Nanobody substitutions against AP complex subunit sigma

The target is AP complex subunit sigma from Teleostei: MIKFLLMVNKQGQTRLSKYYEAVDLGKRAALEADVVRGCLARRKEECSFVEYKDYKLVYRQYAALFIVVGVTENENELSIYELVHNFVEVLDKYFSRVSELDIMFNLDKVHIILDEMILNGHIVETNKNRILAPLLALDKMTES

The starting nanobody, numbered sequentially rather than by an antibody scheme, is: EVQLVESGGGLVQAGGSLRLSCVASGITISFDFLAWYRQPPGNERDWVATILNDETKYADSVKGRFTVSRDNAKNTLYLQMNSLEPEDTATYYCWDKDAKIWGQGTLVTVSS

Predicted structure:
Amino acid sequence: MIKFLLMVNKQGQTRLSKYYEAVDLGKRAALEADVVRGCLARRKEECSFVEYKDYKLVYRQYAALFIVVGVTENENELSIYELVHNFVEVLDKYFSRVSELDIMFNLDKVHIILDEMILNGHIVETNKNRILAPLLALDKMTES
Amino acid sequence: EVQLVESGGGLVQAGGSLRLSCVASGITISFDFLAWYRQPPGNERDWVATILNDETKYADSVKGRFTVSRDNAKNTLYLQMNSLEPEDTATYYCWDKDAKIWGQGTLVTVSS
């Protein structure tokens, strides 16, 4: 089960957070700080799979951003690694080479994409065209 | 306690140029995600330009005429405004997204 997804910059600032289980708001800041410290301090050649408390962390760096996914022990880390790659490819398809600024200007759209891919902590869609179809339809309605 | 103070506004003729400054005072956690907004008389505040690290983005109405830049050593954000038009008349505000702080604004008036 996927517990959370974070997008953080190289300075450790959270740019997007999505929680798939209830986490107390006061505890989120500490969790995010610990996750950032554990993932961003690692060397480039080190494994992208990290244990943190009762989570397994899967992270990937894309340009100036790190995407970090926290999962339960029984989740397949390689499937999550591919999910993160697929998410960035979907963003690249929508934004035509996504930048950090594109994400920050369009957080609502990024959340729509995540909600098509992950429901209640489970991967429910991997096809990029199906993931983007609702968002593209919405864009046409709001632009006209 | 972070404060933003804009300066450099004034009266300028159409076709002219002006450079606005926004100086951060106090301790800032970052100075990475910054924007310029403007509020024309009697209207809502409109987005003008954003800088995030080294990436920039501009509203269509100012693209090619305005340039946003930053000097981190001075904690200063700049807006270079060229080829000014009367429609650019507004109070200009800087915004720090991470600190969630507005400046006080500086008035720019472009006469025809």

All structures and effects on binding described here are computed estimates, and none has been tested by experiment.

1. Does Lys57Met favour or disfavour binding to the target? Prediction: It strongly disfavours binding. In the starting design, Lys57 in the binder's CDR2 lies against target Phe105. With methionine there, the nanobody cannot be placed reliably on the target. Methionine keeps a long, flexible chain but has no charge, which suggests that lysine offers more than a nonpolar surface. The starting design remains the running best.

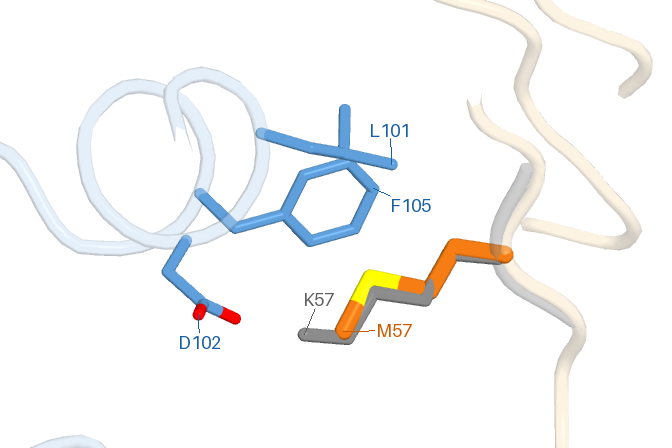
Lys57Met is laid onto the earlier design's pose, with the old side chain in gray, the new one in orange, and target Leu101, Asp102 and Phe105 in blue. Each close-up shows one of several predicted models, with close polar atoms joined by dashes; the text follows the consensus of the predictions, so the two can differ.

2. Should the Leu52Lys variant bind the target worse than the running best? Prediction: Yes, far worse. Binder Leu52, in CDR2, rests against target Glu100 and Leu101, whereas the variant has no well-defined binding position. Lysine might seem a natural partner for the glutamate, but the cost of putting a charge into a partly hydrophobic contact probably outweighs any attraction. Leucine stays.

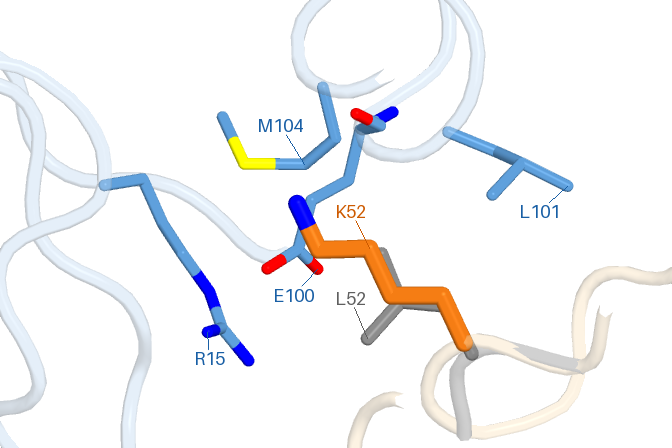
Leu52Lys is overlaid on the earlier design's pose, with target Arg15, Glu100, Leu101 and Met104.

3. Is Lys57Val expected to enhance or reduce affinity? Prediction: It is expected to reduce it greatly. The contact between binder Lys57 and target Phe105 gives way to an uncertain arrangement of the two proteins. Short, branched valine fails to replace lysine, as did the longer methionine, so hydrophobicity alone seems insufficient at this CDR2 position. The substitution is dropped.

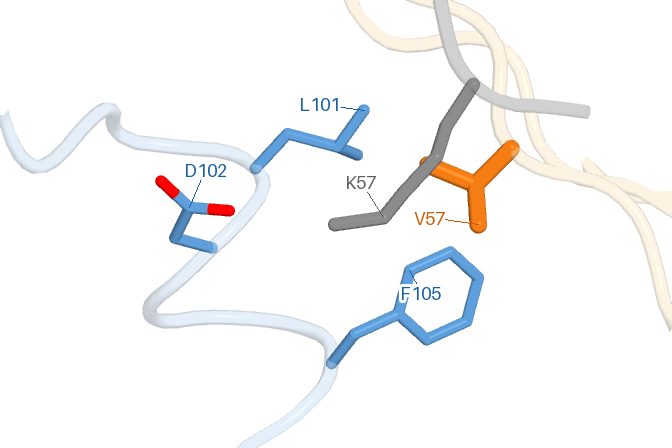
Lys57Val is shown with target Leu101, Asp102 and Phe105.

4. Does Thr56Asp make this nanobody a better binder? Prediction: No, a worse one. Thr56 in the binder's CDR2 only grazes target Leu101, yet the aspartate variant cannot be positioned with confidence. So slight a contact does not explain the loss, although threonine may help to shape the loop. The starting design is still the running best.

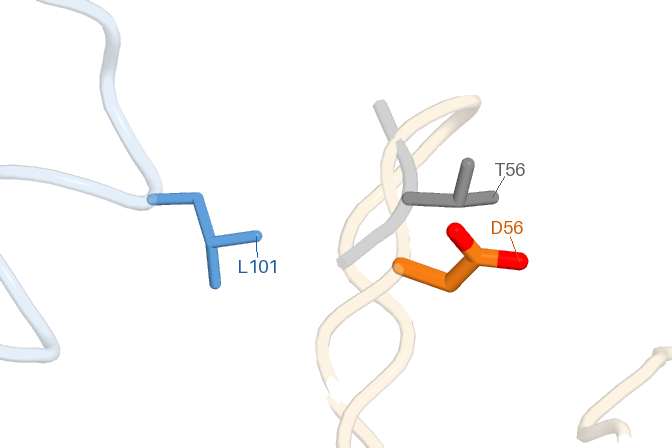
Thr56Asp is shown with target Leu101.

5. Would Phe31His strengthen the binder's grip on the target? Prediction: Yes, it strengthens binding. Phe31 in the binder's CDR1 has no consistent partner, while histidine settles against target Gln11. Its smaller, polar ring plausibly suits the glutamine better. Elsewhere, binder Phe33 gains contact with target Phe105 and binder Lys97 with target Met104, while binder Ser30 loses its hydrogen bond to target Gln13. The benefit may therefore involve a wider adjustment of the fit. Phe31His is carried forward.

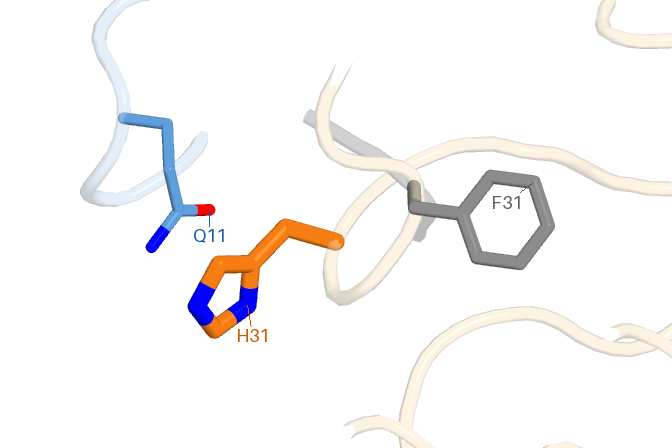
Phe31His is shown with target Gln11, the old binder laid onto the new pose.

6. Does Leu52Ile favour or disfavour binding? Prediction: It disfavours binding. In the running best, binder Leu52 still sits against target Glu100 and Leu101, but with isoleucine no dependable bound arrangement emerges. The two side chains are equal in size and similarly hydrophobic, so the position of the branch appears to matter, either to the fit or to the CDR2 backbone. Leucine is retained.

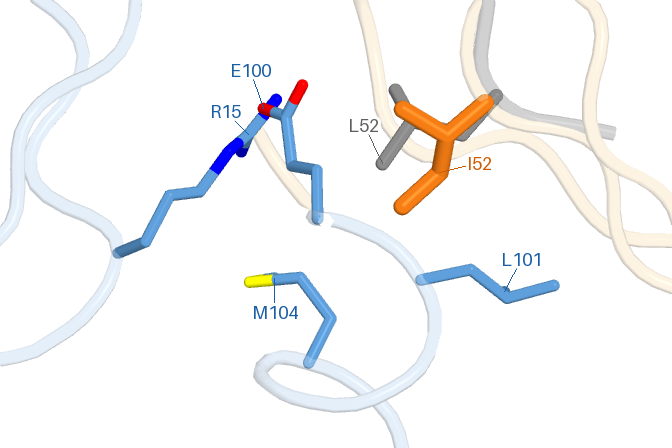
Leu52Ile is shown with target Arg15, Glu100, Leu101 and Met104.

7. Should the Lys97Arg variant bind worse than the running best? Prediction: No, about the same. Lys97 in the binder's CDR3 leans on target Met104. Arginine preserves that contact and adds a hydrogen bond to the Met104 backbone. Its guanidinium group is a good donor for such bonds, but the addition brings no clear predicted advantage in this design, and the substitution is not adopted here.

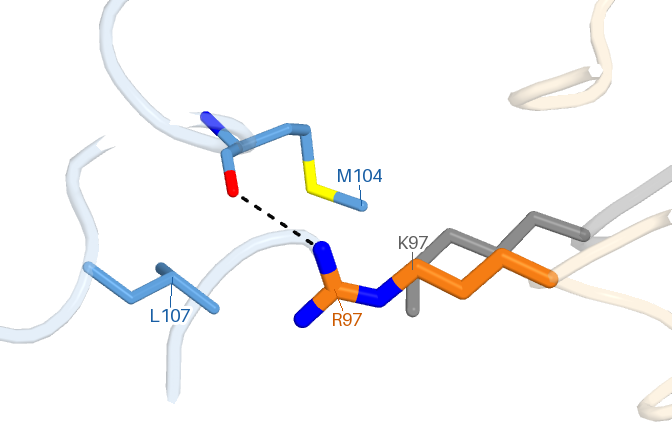
Lys97Arg is shown with target Met104 and Leu107.

8. Is Leu52Lys, now made alongside binder His31, expected to enhance or reduce affinity? Prediction: It is expected to reduce it sharply. Leucine's contacts with target Glu100 and Leu101 again give way to a poorly defined complex. The change in CDR1 does not appear to make a charged side chain any more acceptable at this CDR2 position. The running best is unchanged.

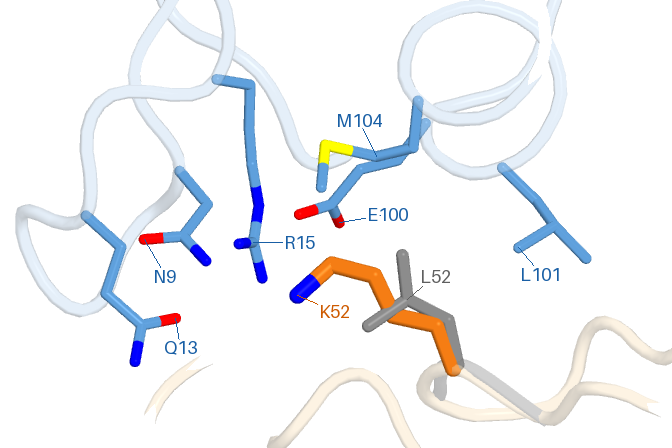
Leu52Lys is overlaid on the earlier design's pose, with target Asn9, Gln13, Arg15, Glu100, Leu101 and Met104.

9. Does Asp32Ile make the nanobody a better binder? Prediction: No, a worse one. Asp32 in the binder's CDR1 just brushes target Gln13, and isoleucine makes no lasting contact with the target. Aspartate can accept a hydrogen bond from a glutamine amide and isoleucine's side chain cannot, so a polar residue may suit this spot better, though the original contact is too faint to settle the matter. Aspartate stays.

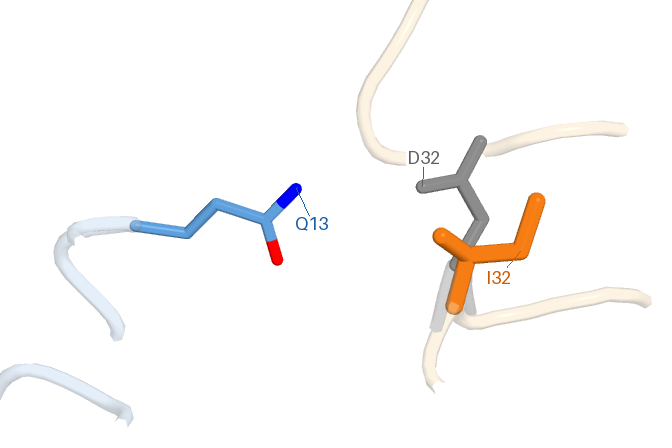
Asp32Ile is shown with target Gln13.

10. Would Phe33Tyr tighten the binder's hold on the target? Prediction: Yes, it strengthens binding. Either ring at this CDR1 position lies against target Leu101, Met104 and Phe105, so tyrosine preserves the hydrophobic contact while adding a hydroxyl. The differences appear elsewhere. Binder His31 gains a backbone hydrogen bond with target Arg15, binder Leu52 reaches target Met104, and binder Lys97 forms a hydrogen bond to that methionine's backbone. Binder Thr50 loses contact with target Phe105. The hydroxyl has no evident partner and may act by subtly reseating the loops. Phe33Tyr joins Phe31His in the running best.

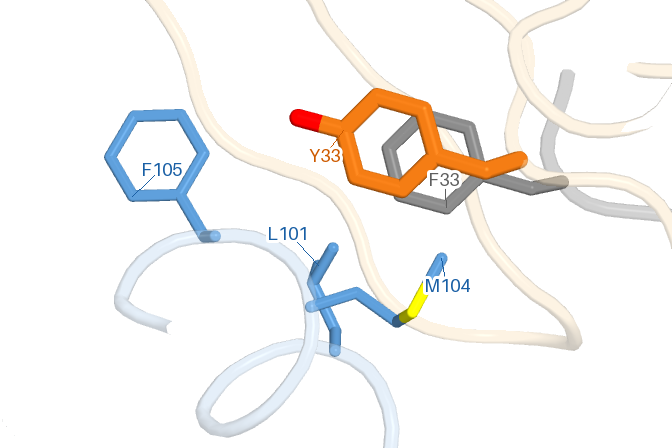
Phe33Tyr is shown with target Leu101, Met104 and Phe105.

11. With binder Tyr33 in place, does Lys97Arg favour or disfavour binding? Prediction: It favours binding. Lysine and arginine at this CDR3 position both touch target Met104 and hydrogen-bond to its backbone, while binder Glu55 loses a hydrogen bond to target Ser99 in the variant. These contacts do not explain the gain. The same substitution is neutral in variant 7, where the binder has Phe33, so its value appears to depend on the tyrosine. Lys97Arg is now carried forward.

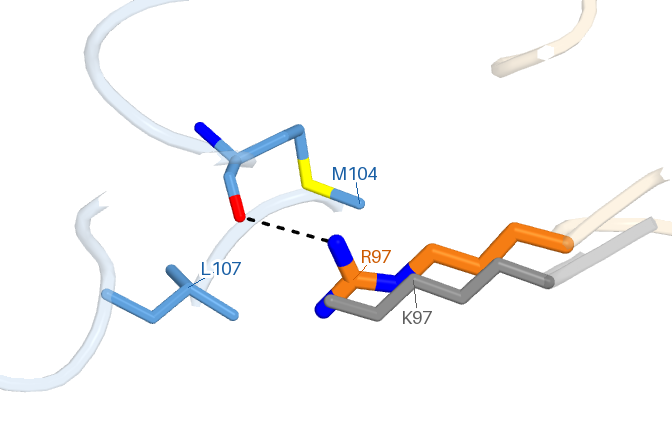
Lys97Arg is drawn with target Met104 and Leu107.

12. Should the Leu52Phe variant bind worse than the running best? Prediction: Yes, much worse. Binder Leu52 now fits against target Glu100, Leu101 and Met104, and phenylalanine leaves the nanobody without a convincing position on the target. The replacement is still hydrophobic, but a larger, rigid ring probably cannot match the space that leucine fills. The variant is set aside.

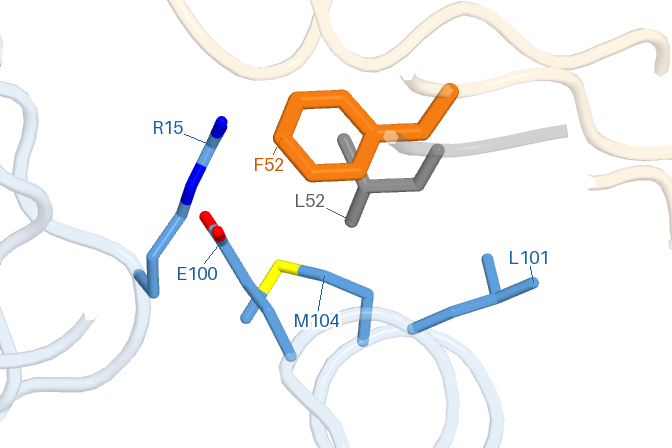
Leu52Phe is shown with target Arg15, Glu100, Leu101 and Met104.

13. Is Thr56Leu expected to raise or lower affinity? Prediction: It is expected to lower it greatly. Like threonine, leucine at this CDR2 position makes only glancing contact with target Leu101, so the contacts leave the large loss unexplained. Since both a charged and a hydrophobic replacement fare poorly, threonine may matter for the binder's own conformation. It is kept.

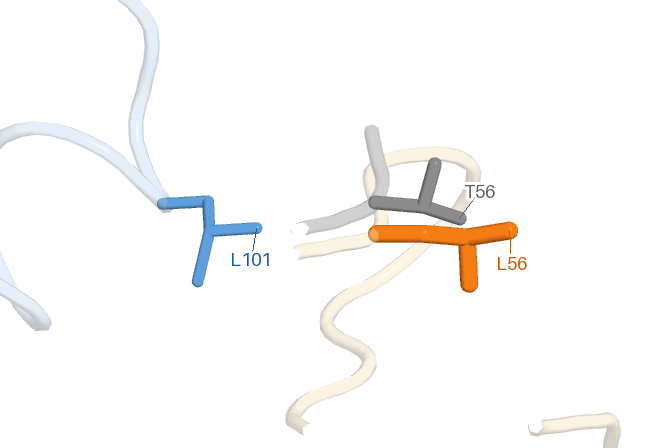
Thr56Leu is shown with target Leu101.

14. Does Asn53Val make for a better binder? Prediction: No, a worse one. Asn53 in the binder's CDR2 forms a hydrogen bond with target Glu100, whereas valine scarcely reaches that residue. Valine's side chain has no donor to offer a carboxylate, so the missing hydrogen bond is the likely cause. Asparagine remains in the running best.

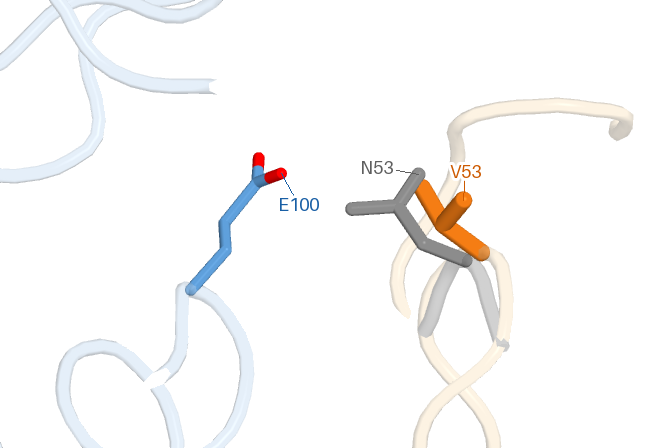
Asn53Val is shown with target Glu100.

15. Would Tyr33His strengthen the binder's grip? Prediction: No, it weakens the grip severely. In the running best, binder Tyr33 covers target Leu101 and Met104. Histidine keeps only the Met104 contact, and binder Arg97 also loses its hydrogen bond to the Met104 backbone. The smaller, more polar ring seems unable to span this hydrophobic patch, which may in turn unsettle CDR3. Tyrosine stays.

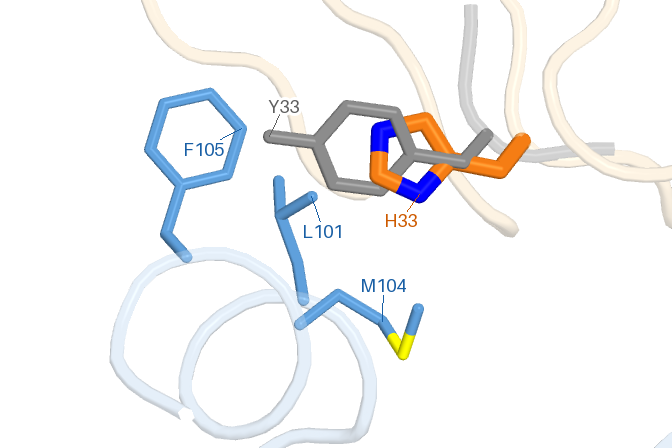
Tyr33His is shown with target Leu101, Met104 and Phe105.

16. Does Leu52Ala favour or disfavour binding? Prediction: It strongly disfavours binding. Binder Leu52 meets target Glu100, Leu101 and Met104, but the alanine variant has no clear way of sitting on the target. A lone methyl group is presumably too short to fill the space between CDR2 and this helical surface. The running best keeps its leucine.

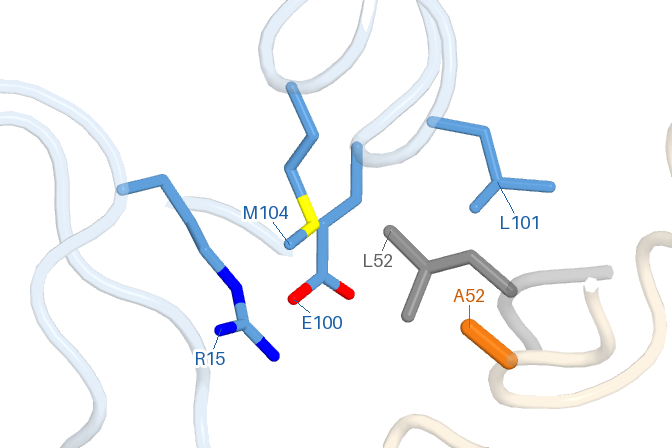
Leu52Ala is shown with target Arg15, Glu100, Leu101 and Met104.

The best design overall is variant 11, carrying Phe31His+Phe33Tyr+Lys97Arg. It is predicted to bind far better than the starting nanobody, although confidence in its modelled interface is only moderate.

Its sequence is: EVQLVESGGGLVQAGGSLRLSCVASGITISHDYLAWYRQPPGNERDWVATILNDETKYADSVKGRFTVSRDNAKNTLYLQMNSLEPEDTATYYCWDRDAKIWGQGTLVTVSS

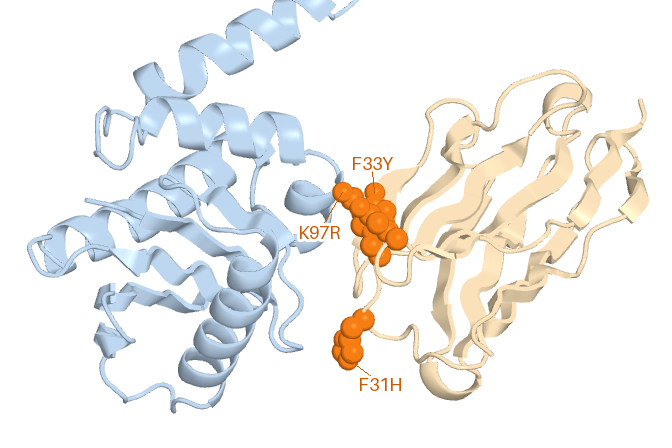
The whole final complex is shown with the target in pale blue, the binder in pale orange, and the side chains of Phe31His+Phe33Tyr+Lys97Arg as orange spheres.

What does this target want from a binder? The predictions favour closely fitted cover of the helical hydrophobic patch formed by target Leu101, Met104 and Phe105. On the binder, that means a large aromatic ring at position 33, preferably tyrosine, and leucine at 52. Framework Trp47 also rests on target Phe105, though no variant tests it. Binder position 57 favours lysine, which in the final model lies along target Leu101 and Phe105 and forms a salt bridge with target Asp102. At binder position 97, arginine engages target Met104 and its backbone, and is preferred to lysine once Tyr33 is present.

Around that patch, the predictions favour polar partners. Binder His31 meets target Gln11 and makes a backbone hydrogen bond with target Arg15. Binder Asp32 and Asn53 hydrogen-bond to target Gln13 and Glu100, respectively. Binder Asp98 forms a salt bridge with target Arg15, and binder Glu55 lies against target Ser99 and Leu101, though neither binder position is varied.

The predictions argue against changing the size, branching or charge of binder Leu52, replacing Lys57 with a nonpolar residue, shrinking Tyr33 to histidine, or putting hydrophobic side chains at positions 32 and 53. They also favour leaving binder Thr56 alone, despite how little it touches the target.